Side-chain requirements of a nanobody against a CpXC domain-containing protein

A surface that mixes hydrophobic and charged groups asks a binder to cover the former without stranding the latter away from water or a polar partner. The site considered here, on a CpXC domain-containing protein from Acidobacteriota, poses this problem: aliphatic and aromatic side chains lie among acidic and basic ones, spread over helices, strands and loops.

The target sequence, which may be one domain of the protein, is: MALDERDFFISRNDTRSDRLTCPRCKRVNEYQMRWVVRTRKDRIPPGADERDRALFAKLRDYMIRVDDSVTCKTCGKKFDIPSQHSLVFLQT

The starting nanobody (VHH) is: QVQLVESGGGLVQPGGRLRLSCAASGFTFPILLEQWYRQSPGTERELVAAIYIVFGLTDYGDSVKGRFTISRDNAKTTVYLEMNSLKPEDTATYYCSAVDQDGRYWGRGTQVTVSS

Here is the predicted structure of the unmutated complex.
Amino acid sequence: MALDERDFFISRNDTRSDRLTCPRCKRVNEYQMRWVVRTRKDRIPPGADERDRALFAKLRDYMIRVDDSVTCKTCGKKFDIPSQHSLVFLQT
Amino acid sequence: QVQLVESGGGLVQPGGRLRLSCAASGFTFPILLEQWYRQSPGTERELVAAIYIVFGLTDYGDSVKGRFTISRDNAKTTVYLEMNSLKPEDTATYYCSAVDQDGRYWGRGTQVTVSS
Repeated sequence: MALDERDFFISRNDTRSDRLTCPRCKRVNEYQMRWVVRTRKDRIPPGADERDRALFAKLRDYMIRVDDSVTCKTCGKKFDIPSQHSLVFLQT
Repeated sequence: QVQLVESGGGLVQPGGRLRLSCAASGFTFPILLEQWYRQSPGTERELVAAIYIVFGLTDYGDSVKGRFTISRDNAKTTVYLEMNSLKPEDTATYYCSAVDQDGRYWGRGTQVTVSS
């Protein structure tokens, strides 16, 4: 492959409100979380070989939550966000 | 076919060091997230460290912050966990995990035992 995964996507910051349960006090609060949205380019960049083109045709848009912890708004406990929910694939 | 192979586990004394490796092969799509988890008998599996490949962002479990470091060699598609100041409480089976657009994949695990 002549191109890198970074060459196939446009990145955009997005702030979303996520509802999270505190593991200590069990209260659910809303937190403003930073996400990066990765959108596949409309056209493959110059320098693509045939393997790059085959891959590009199949890529999906996705987003990643970049914040990994919050401080509970109710009790003040700092807790981690489960990373298995921090990568979301999008439908165009 | 997708494979994740962990190595570098072993027996070490308290205060010691180990470096775990996870070699990835057979992925069609780019890996977006790689993680280390650990589990001891009778406990729930816990997240140890995570790395988001695109941005190099890292995350750590509270019990290992400041002692463990996750890193990645993109050229070799290998993820590392550098473990310093090891404690008996770090004794567990350590599992590598990787996520691409098709799903989440797991390695078979490598044993780390910290005992005097």

Residues are numbered sequentially along each chain, not by an antibody convention. All structures and binding effects described here are computed, and none is measured. Each round alters the baseline, meaning the best design up to that point.

1. Tyrosine is tried in place of Gln101, a residue in the binder's CDR3 that hydrogen-bonds to the backbone of target Lys58 and Arg60 and rests against Arg60 and Phe89. The substitution is predicted to disfavor binding strongly, and the baseline stands. No reliable bound arrangement emerges, so new contacts cannot be assigned. A bulky ring probably cannot reproduce the hydrogen bonds of the slender glutamine.

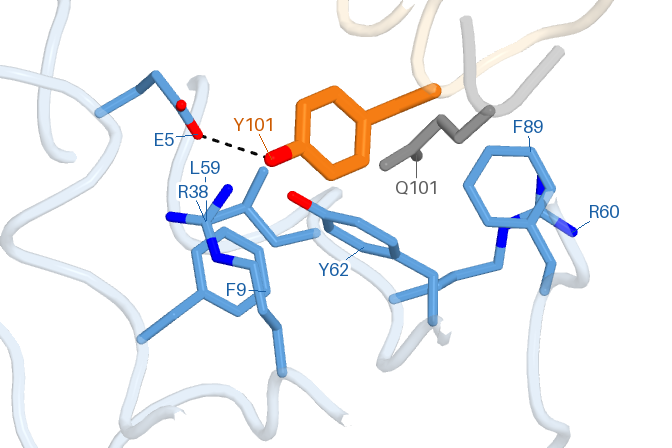
Tyrosine (new side chain, orange) in place of Gln101 (old side chain, gray), with target residues in blue, including Leu59, Arg60 and Phe89. Each close-up shows one of several predicted models, with close polar atoms joined by dashes; the text counts only contacts that most of the models share.

2. Phenylalanine in place of Gln101 is combined with lysine in place of Leu32, a CDR1 residue lying against target Tyr62, Leu87 and Phe89. Next to the baseline, the variant is predicted to bind far worse, and it is dropped. Again the complex cannot be modelled with confidence. Either a charge in a hydrophobic patch or the loss of the glutamine amide could be responsible.

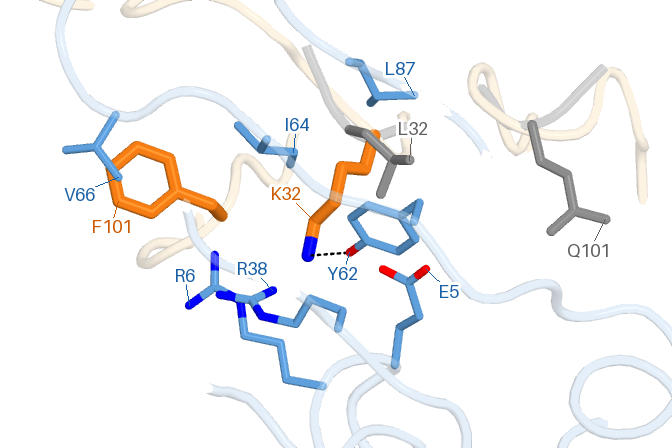
Lysine in place of Leu32 and phenylalanine in place of Gln101, with target Tyr62, Ile64 and Leu87.

3. Arginine is tried in place of Asp59, which sits in CDR2 close to the similarly charged Asp68 and Asp80 of the target. The computed advantage goes to the variant by a wide margin, and it becomes the baseline. The arginine lies against target Asp68, suggesting that repulsion has given way to a complementary charge.

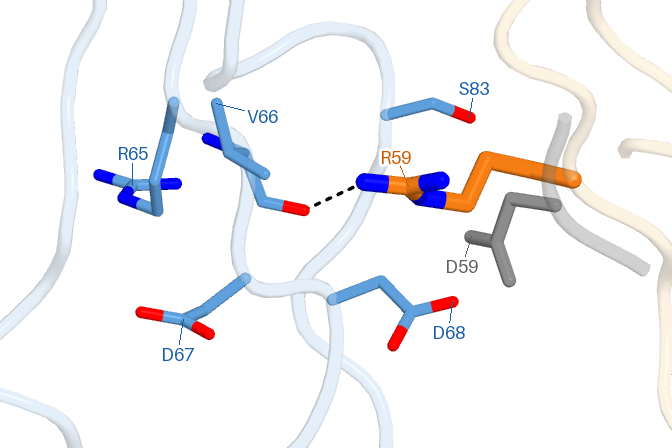
Arginine in place of Asp59, with target Arg65, Val66, Asp67 and Asp68.

4. This round puts leucine in place of Phe55, a CDR2 residue touching target Val36, Arg38 and Ile64. The substitution favors binding in the prediction and is carried forward. Leucine still meets target Val36 and Ile64, while binder Val54 takes up contact with Arg38. The smaller aliphatic side chain may fit these strands more comfortably than a ring.

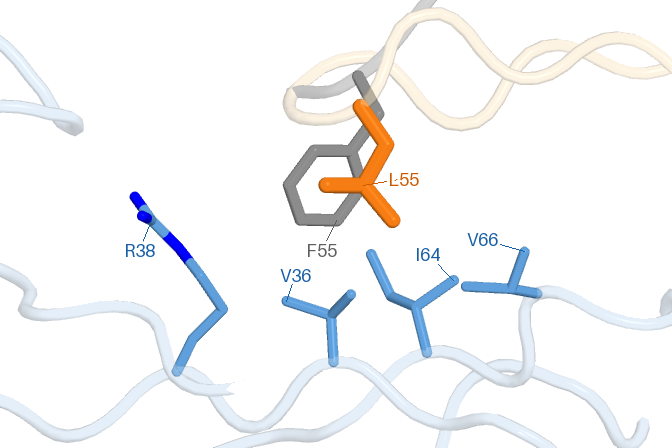
Leucine in place of Phe55, with target Val36, Arg38 and Ile64.

5. Histidine is tried in place of Pro30, in CDR1, which contacts target Glu5 and Leu55. The variant is expected to bind about as well as the baseline, so proline stays. Histidine additionally reaches target Phe8 and Leu59, but binder Val54 parts from target Arg38, and the changes may offset each other.

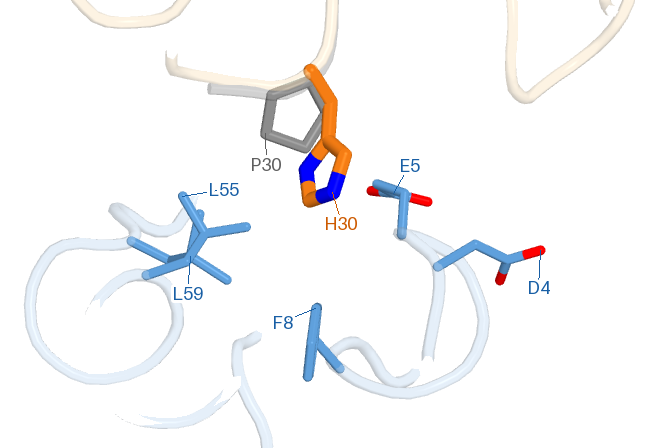
Histidine in place of Pro30, with target Glu5, Phe8, Leu55 and Leu59.

6. Histidine in place of Pro30 returns alongside threonine in place of Phe29, whose ring rests on Leu55 and Lys58 in a target helix. The baseline holds a large predicted advantage and is retained. Threonine finds no lasting contact, histidine touches target Glu5 and Leu55, and binder Gln35 and Tyr52 lose their hydrogen bonds to target Ser83. Binder Val54 also leaves target Arg38. Since histidine alone is roughly neutral, removal of the phenyl ring is the likely cause.

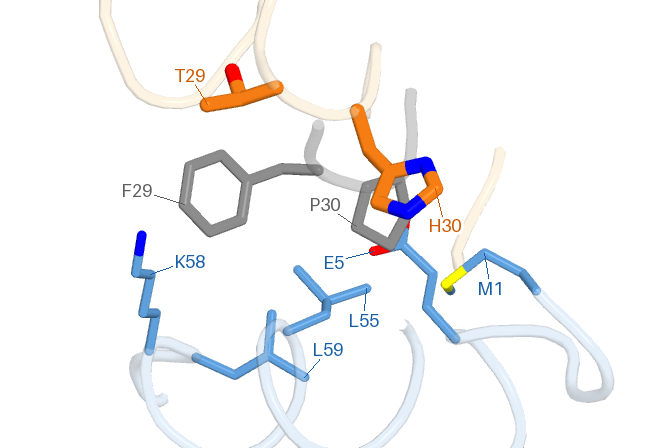
Threonine in place of Phe29 and histidine in place of Pro30, with target Glu5, Leu55 and Lys58.

7. Glycine is tried in place of Arg59, the binder's contact with target Asp68. The substitution is computed to disfavor binding, and arginine remains. Glycine only grazes Asp68, and binder Val54 loses target Arg38. Arginine therefore seems to contribute something beyond the removal of a negative charge.

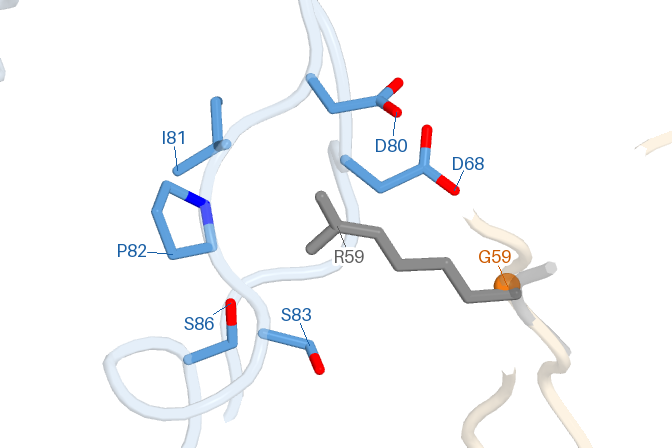
Glycine in place of Arg59, with target Asp68, Asp80 and Ser83.

8. This round puts glycine in place of Ala50, a CDR2 residue in marginal contact with target Ser83. The variant is predicted to bind about equally well, leaving the baseline unchanged. Glycine has no persistent target partner, which suggests that the alanine methyl group adds little.

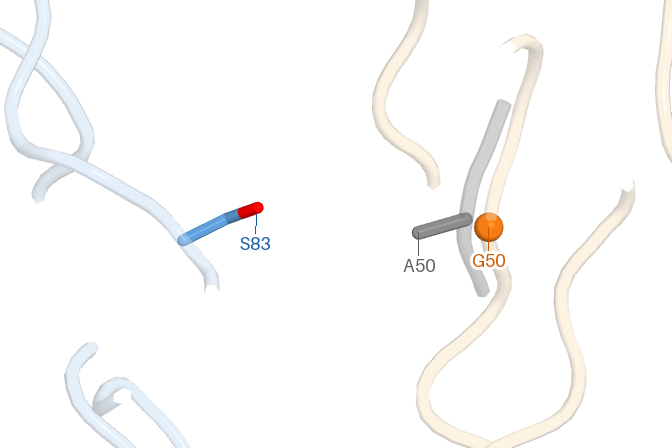
Glycine in place of Ala50, with target Ser83.

9. Valine in place of Tyr52 is paired with glycine in place of Leu57, both in CDR2. The tyrosine touches target Ile64 and Ser86 and hydrogen-bonds to the Ser83 backbone, while the leucine meets target Val66. The prediction heavily favors the baseline, which is kept. Valine retains only Ile64 and glycine makes no stable contact, although binder Tyr37 gains a hydrogen bond to target Ser83. Lost packing is a plausible cause, but the cost cannot be divided between the substitutions.

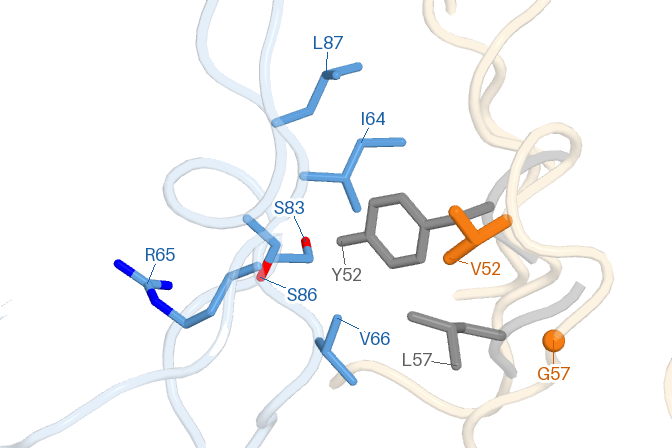
Valine in place of Tyr52 and glycine in place of Leu57, with target Ile64, Val66, Ser83 and Ser86.

10. Tryptophan is tried in place of Leu33, a CDR1 residue against target Leu87. The substitution is expected to disfavor binding and is not adopted. Tryptophan spans target Ser83, Gln84 and Leu87, and binder Arg59 gains a hydrogen bond to target Ser86. However, binder Leu32 loses Leu87 and binder Gln35 loses its bond to Ser83, so the large ring may be crowding out its neighbors.

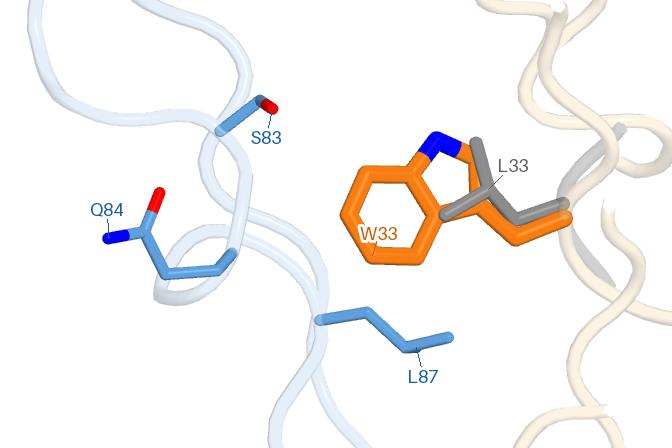
Tryptophan in place of Leu33, with target Ser83, Gln84 and Leu87.

11. Methionine in place of Tyr52, the partner of target Ile64, Ser83 and Ser86, accompanies tyrosine in place of binder Leu55, which covers target Val36 and Ile64. Next to the baseline, the variant is modelled as binding worse and is set aside. Methionine preserves the packing but not the hydrogen bond to the Ser83 backbone, and the new tyrosine touches only Val36. Binder Arg59 gains a bond to target Ser86, while binder Pro30 loses target Leu55. Either substitution could account for the decline.

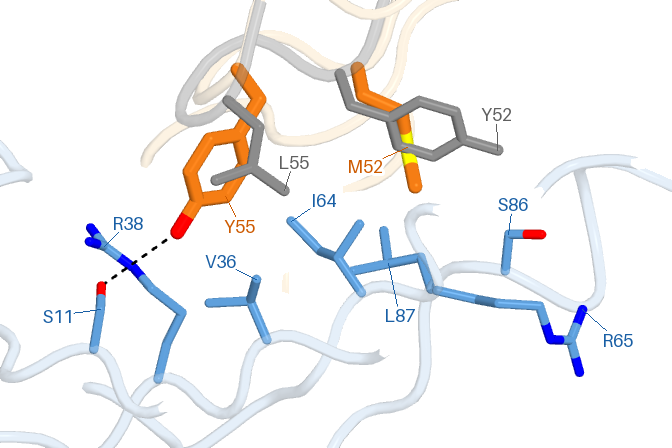
Methionine in place of Tyr52 and tyrosine in place of binder Leu55, with target Val36, Ile64 and Ser86.

12. Isoleucine in place of Leu32, which meets target Tyr62, Leu87 and Phe89, accompanies tryptophan in place of Val54, a CDR2 residue against target Arg38. The predicted advantage lies with the variant, and both substitutions enter the baseline. Isoleucine keeps the same partners, whereas tryptophan reaches target Asp4, Glu5 and Arg6. Binder Pro30 and Leu55 gain target Leu59 and Arg38, respectively, while binder Tyr52 gives up Ser86 and its bond to Ser83. The new surface covered by the indole may explain the gain, though isoleucine could also contribute.

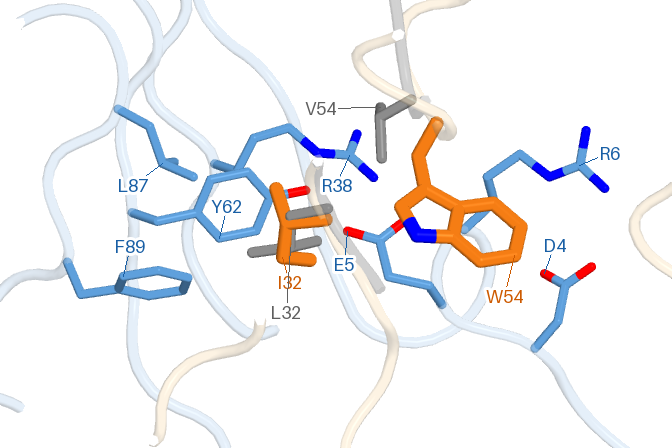
Isoleucine in place of Leu32 and tryptophan in place of Val54, with target Asp4, Glu5, Arg6, Tyr62, Leu87 and Phe89.

13. Valine is tried in place of Gln101, which still bonds to the backbone of target Lys58 and Arg60 and lies against Leu59, Arg60 and Phe89. The substitution strongly disfavors binding in the computation, and glutamine stays. No dependable model of the complex results. With a small side chain faring poorly as well as the aromatic ones, the requirement is probably for glutamine's reach and hydrogen bonding.

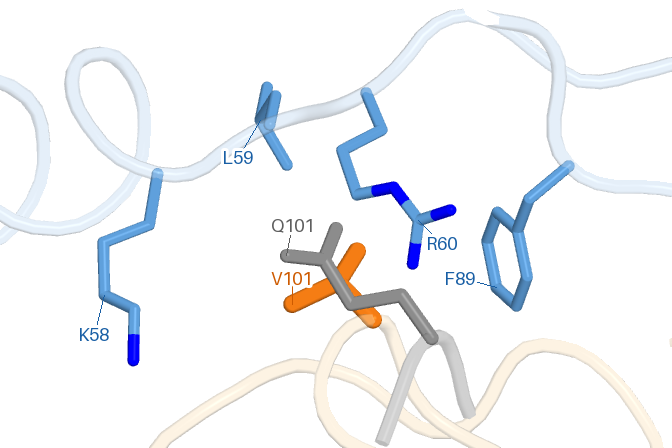
Valine in place of Gln101, with target Lys58, Leu59, Arg60 and Phe89.

14. This round puts lysine in place of Trp54, which covers target Asp4, Glu5 and Arg6. The variant is predicted to bind worse than the baseline and is discarded. Lysine hydrogen-bonds to the backbone of target Asp4 and touches Arg38, while binder Pro30 loses target Leu55. A flexible cation among target arginines seems a poor exchange for a broad ring, despite the acidic residues nearby.

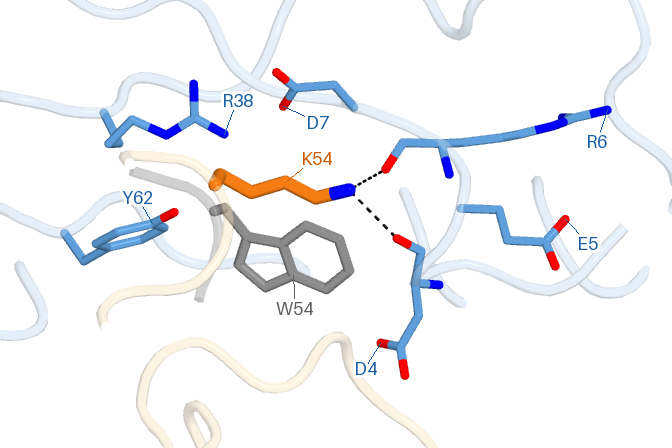
Lysine in place of Trp54, with target Asp4, Glu5, Arg6 and Arg38.

15. Phenylalanine is tried in place of Leu57, which now only brushes target Ile64 and Val66. The computed comparison is essentially a tie, so leucine is kept. The ring makes fuller contact with both residues, and the contacts do not explain why this brings no benefit.

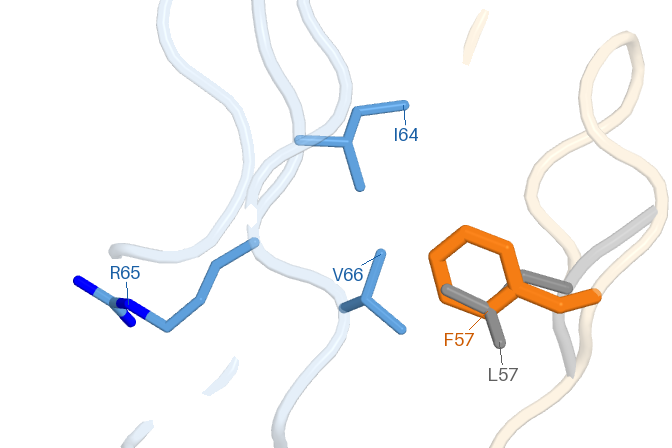
Phenylalanine in place of Leu57, with target Ile64, Arg65 and Val66.

16. Lysine is tried in place of Arg59, which in this baseline touches target Asp68 and hydrogen-bonds to the backbone of Arg65 and Val66. The substitution has a roughly neutral predicted influence on binding, and arginine is retained. Lysine keeps the Asp68 contact and the bond to Arg65, suggesting that a long cationic side chain matters more than the bond to Val66.

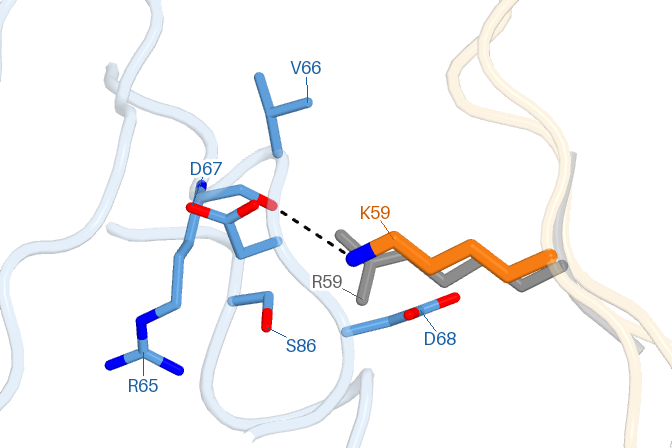
Lysine in place of Arg59, with target Arg65, Val66 and Asp68.

The best design overall carries isoleucine in place of Leu32, tryptophan in place of Val54, leucine in place of Phe55 and arginine in place of Asp59. It is predicted to bind far better than the starting nanobody, and its interface is modelled with confidence.

Its sequence is: QVQLVESGGGLVQPGGRLRLSCAASGFTFPIILEQWYRQSPGTERELVAAIYIWLGLTRYGDSVKGRFTISRDNAKTTVYLEMNSLKPEDTATYYCSAVDQDGRYWGRGTQVTVSS

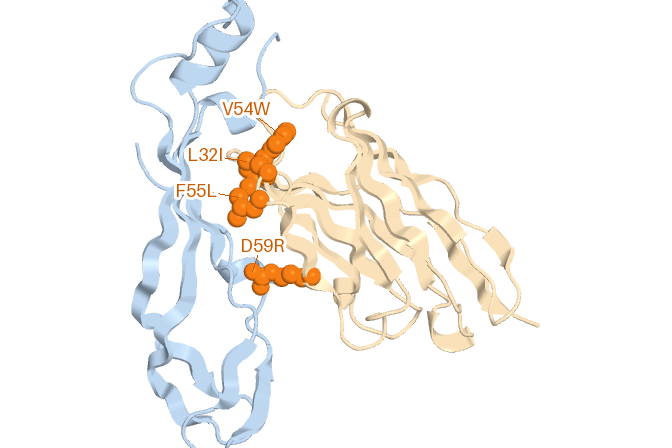
The final complex, with the target in pale blue, the binder in pale orange and the side chains that differ from the start as orange spheres.

The predictions favor a binder that combines hydrophobic packing with particular polar contacts. The clearest preferences are for glutamine at binder position 101, bonding to the backbone of target Lys58 and Arg60, and for arginine or lysine at position 59, beside target Asp68. In CDR1, the favored design sets Phe29 against the helix bearing target Leu55 and Lys58, and aliphatic residues at positions 32 and 33 over the patch around target Leu87. In CDR2, it spreads Trp54 across target Asp4 to Arg6 and places leucine at position 55 against target Val36 and Ile64. Binder Tyr52 appears worth keeping, although it is only ever replaced together with another residue, whereas positions 30, 50 and 57 tolerate histidine, glycine and phenylalanine, respectively.

The same predictions argue against an aromatic residue or valine at binder position 101, aspartate or glycine at 59, lysine at 54, tryptophan at 33, and shortening 52 and 57 together. Additional contacts alone do not ensure better predicted binding, particularly where they come at the expense of existing ones.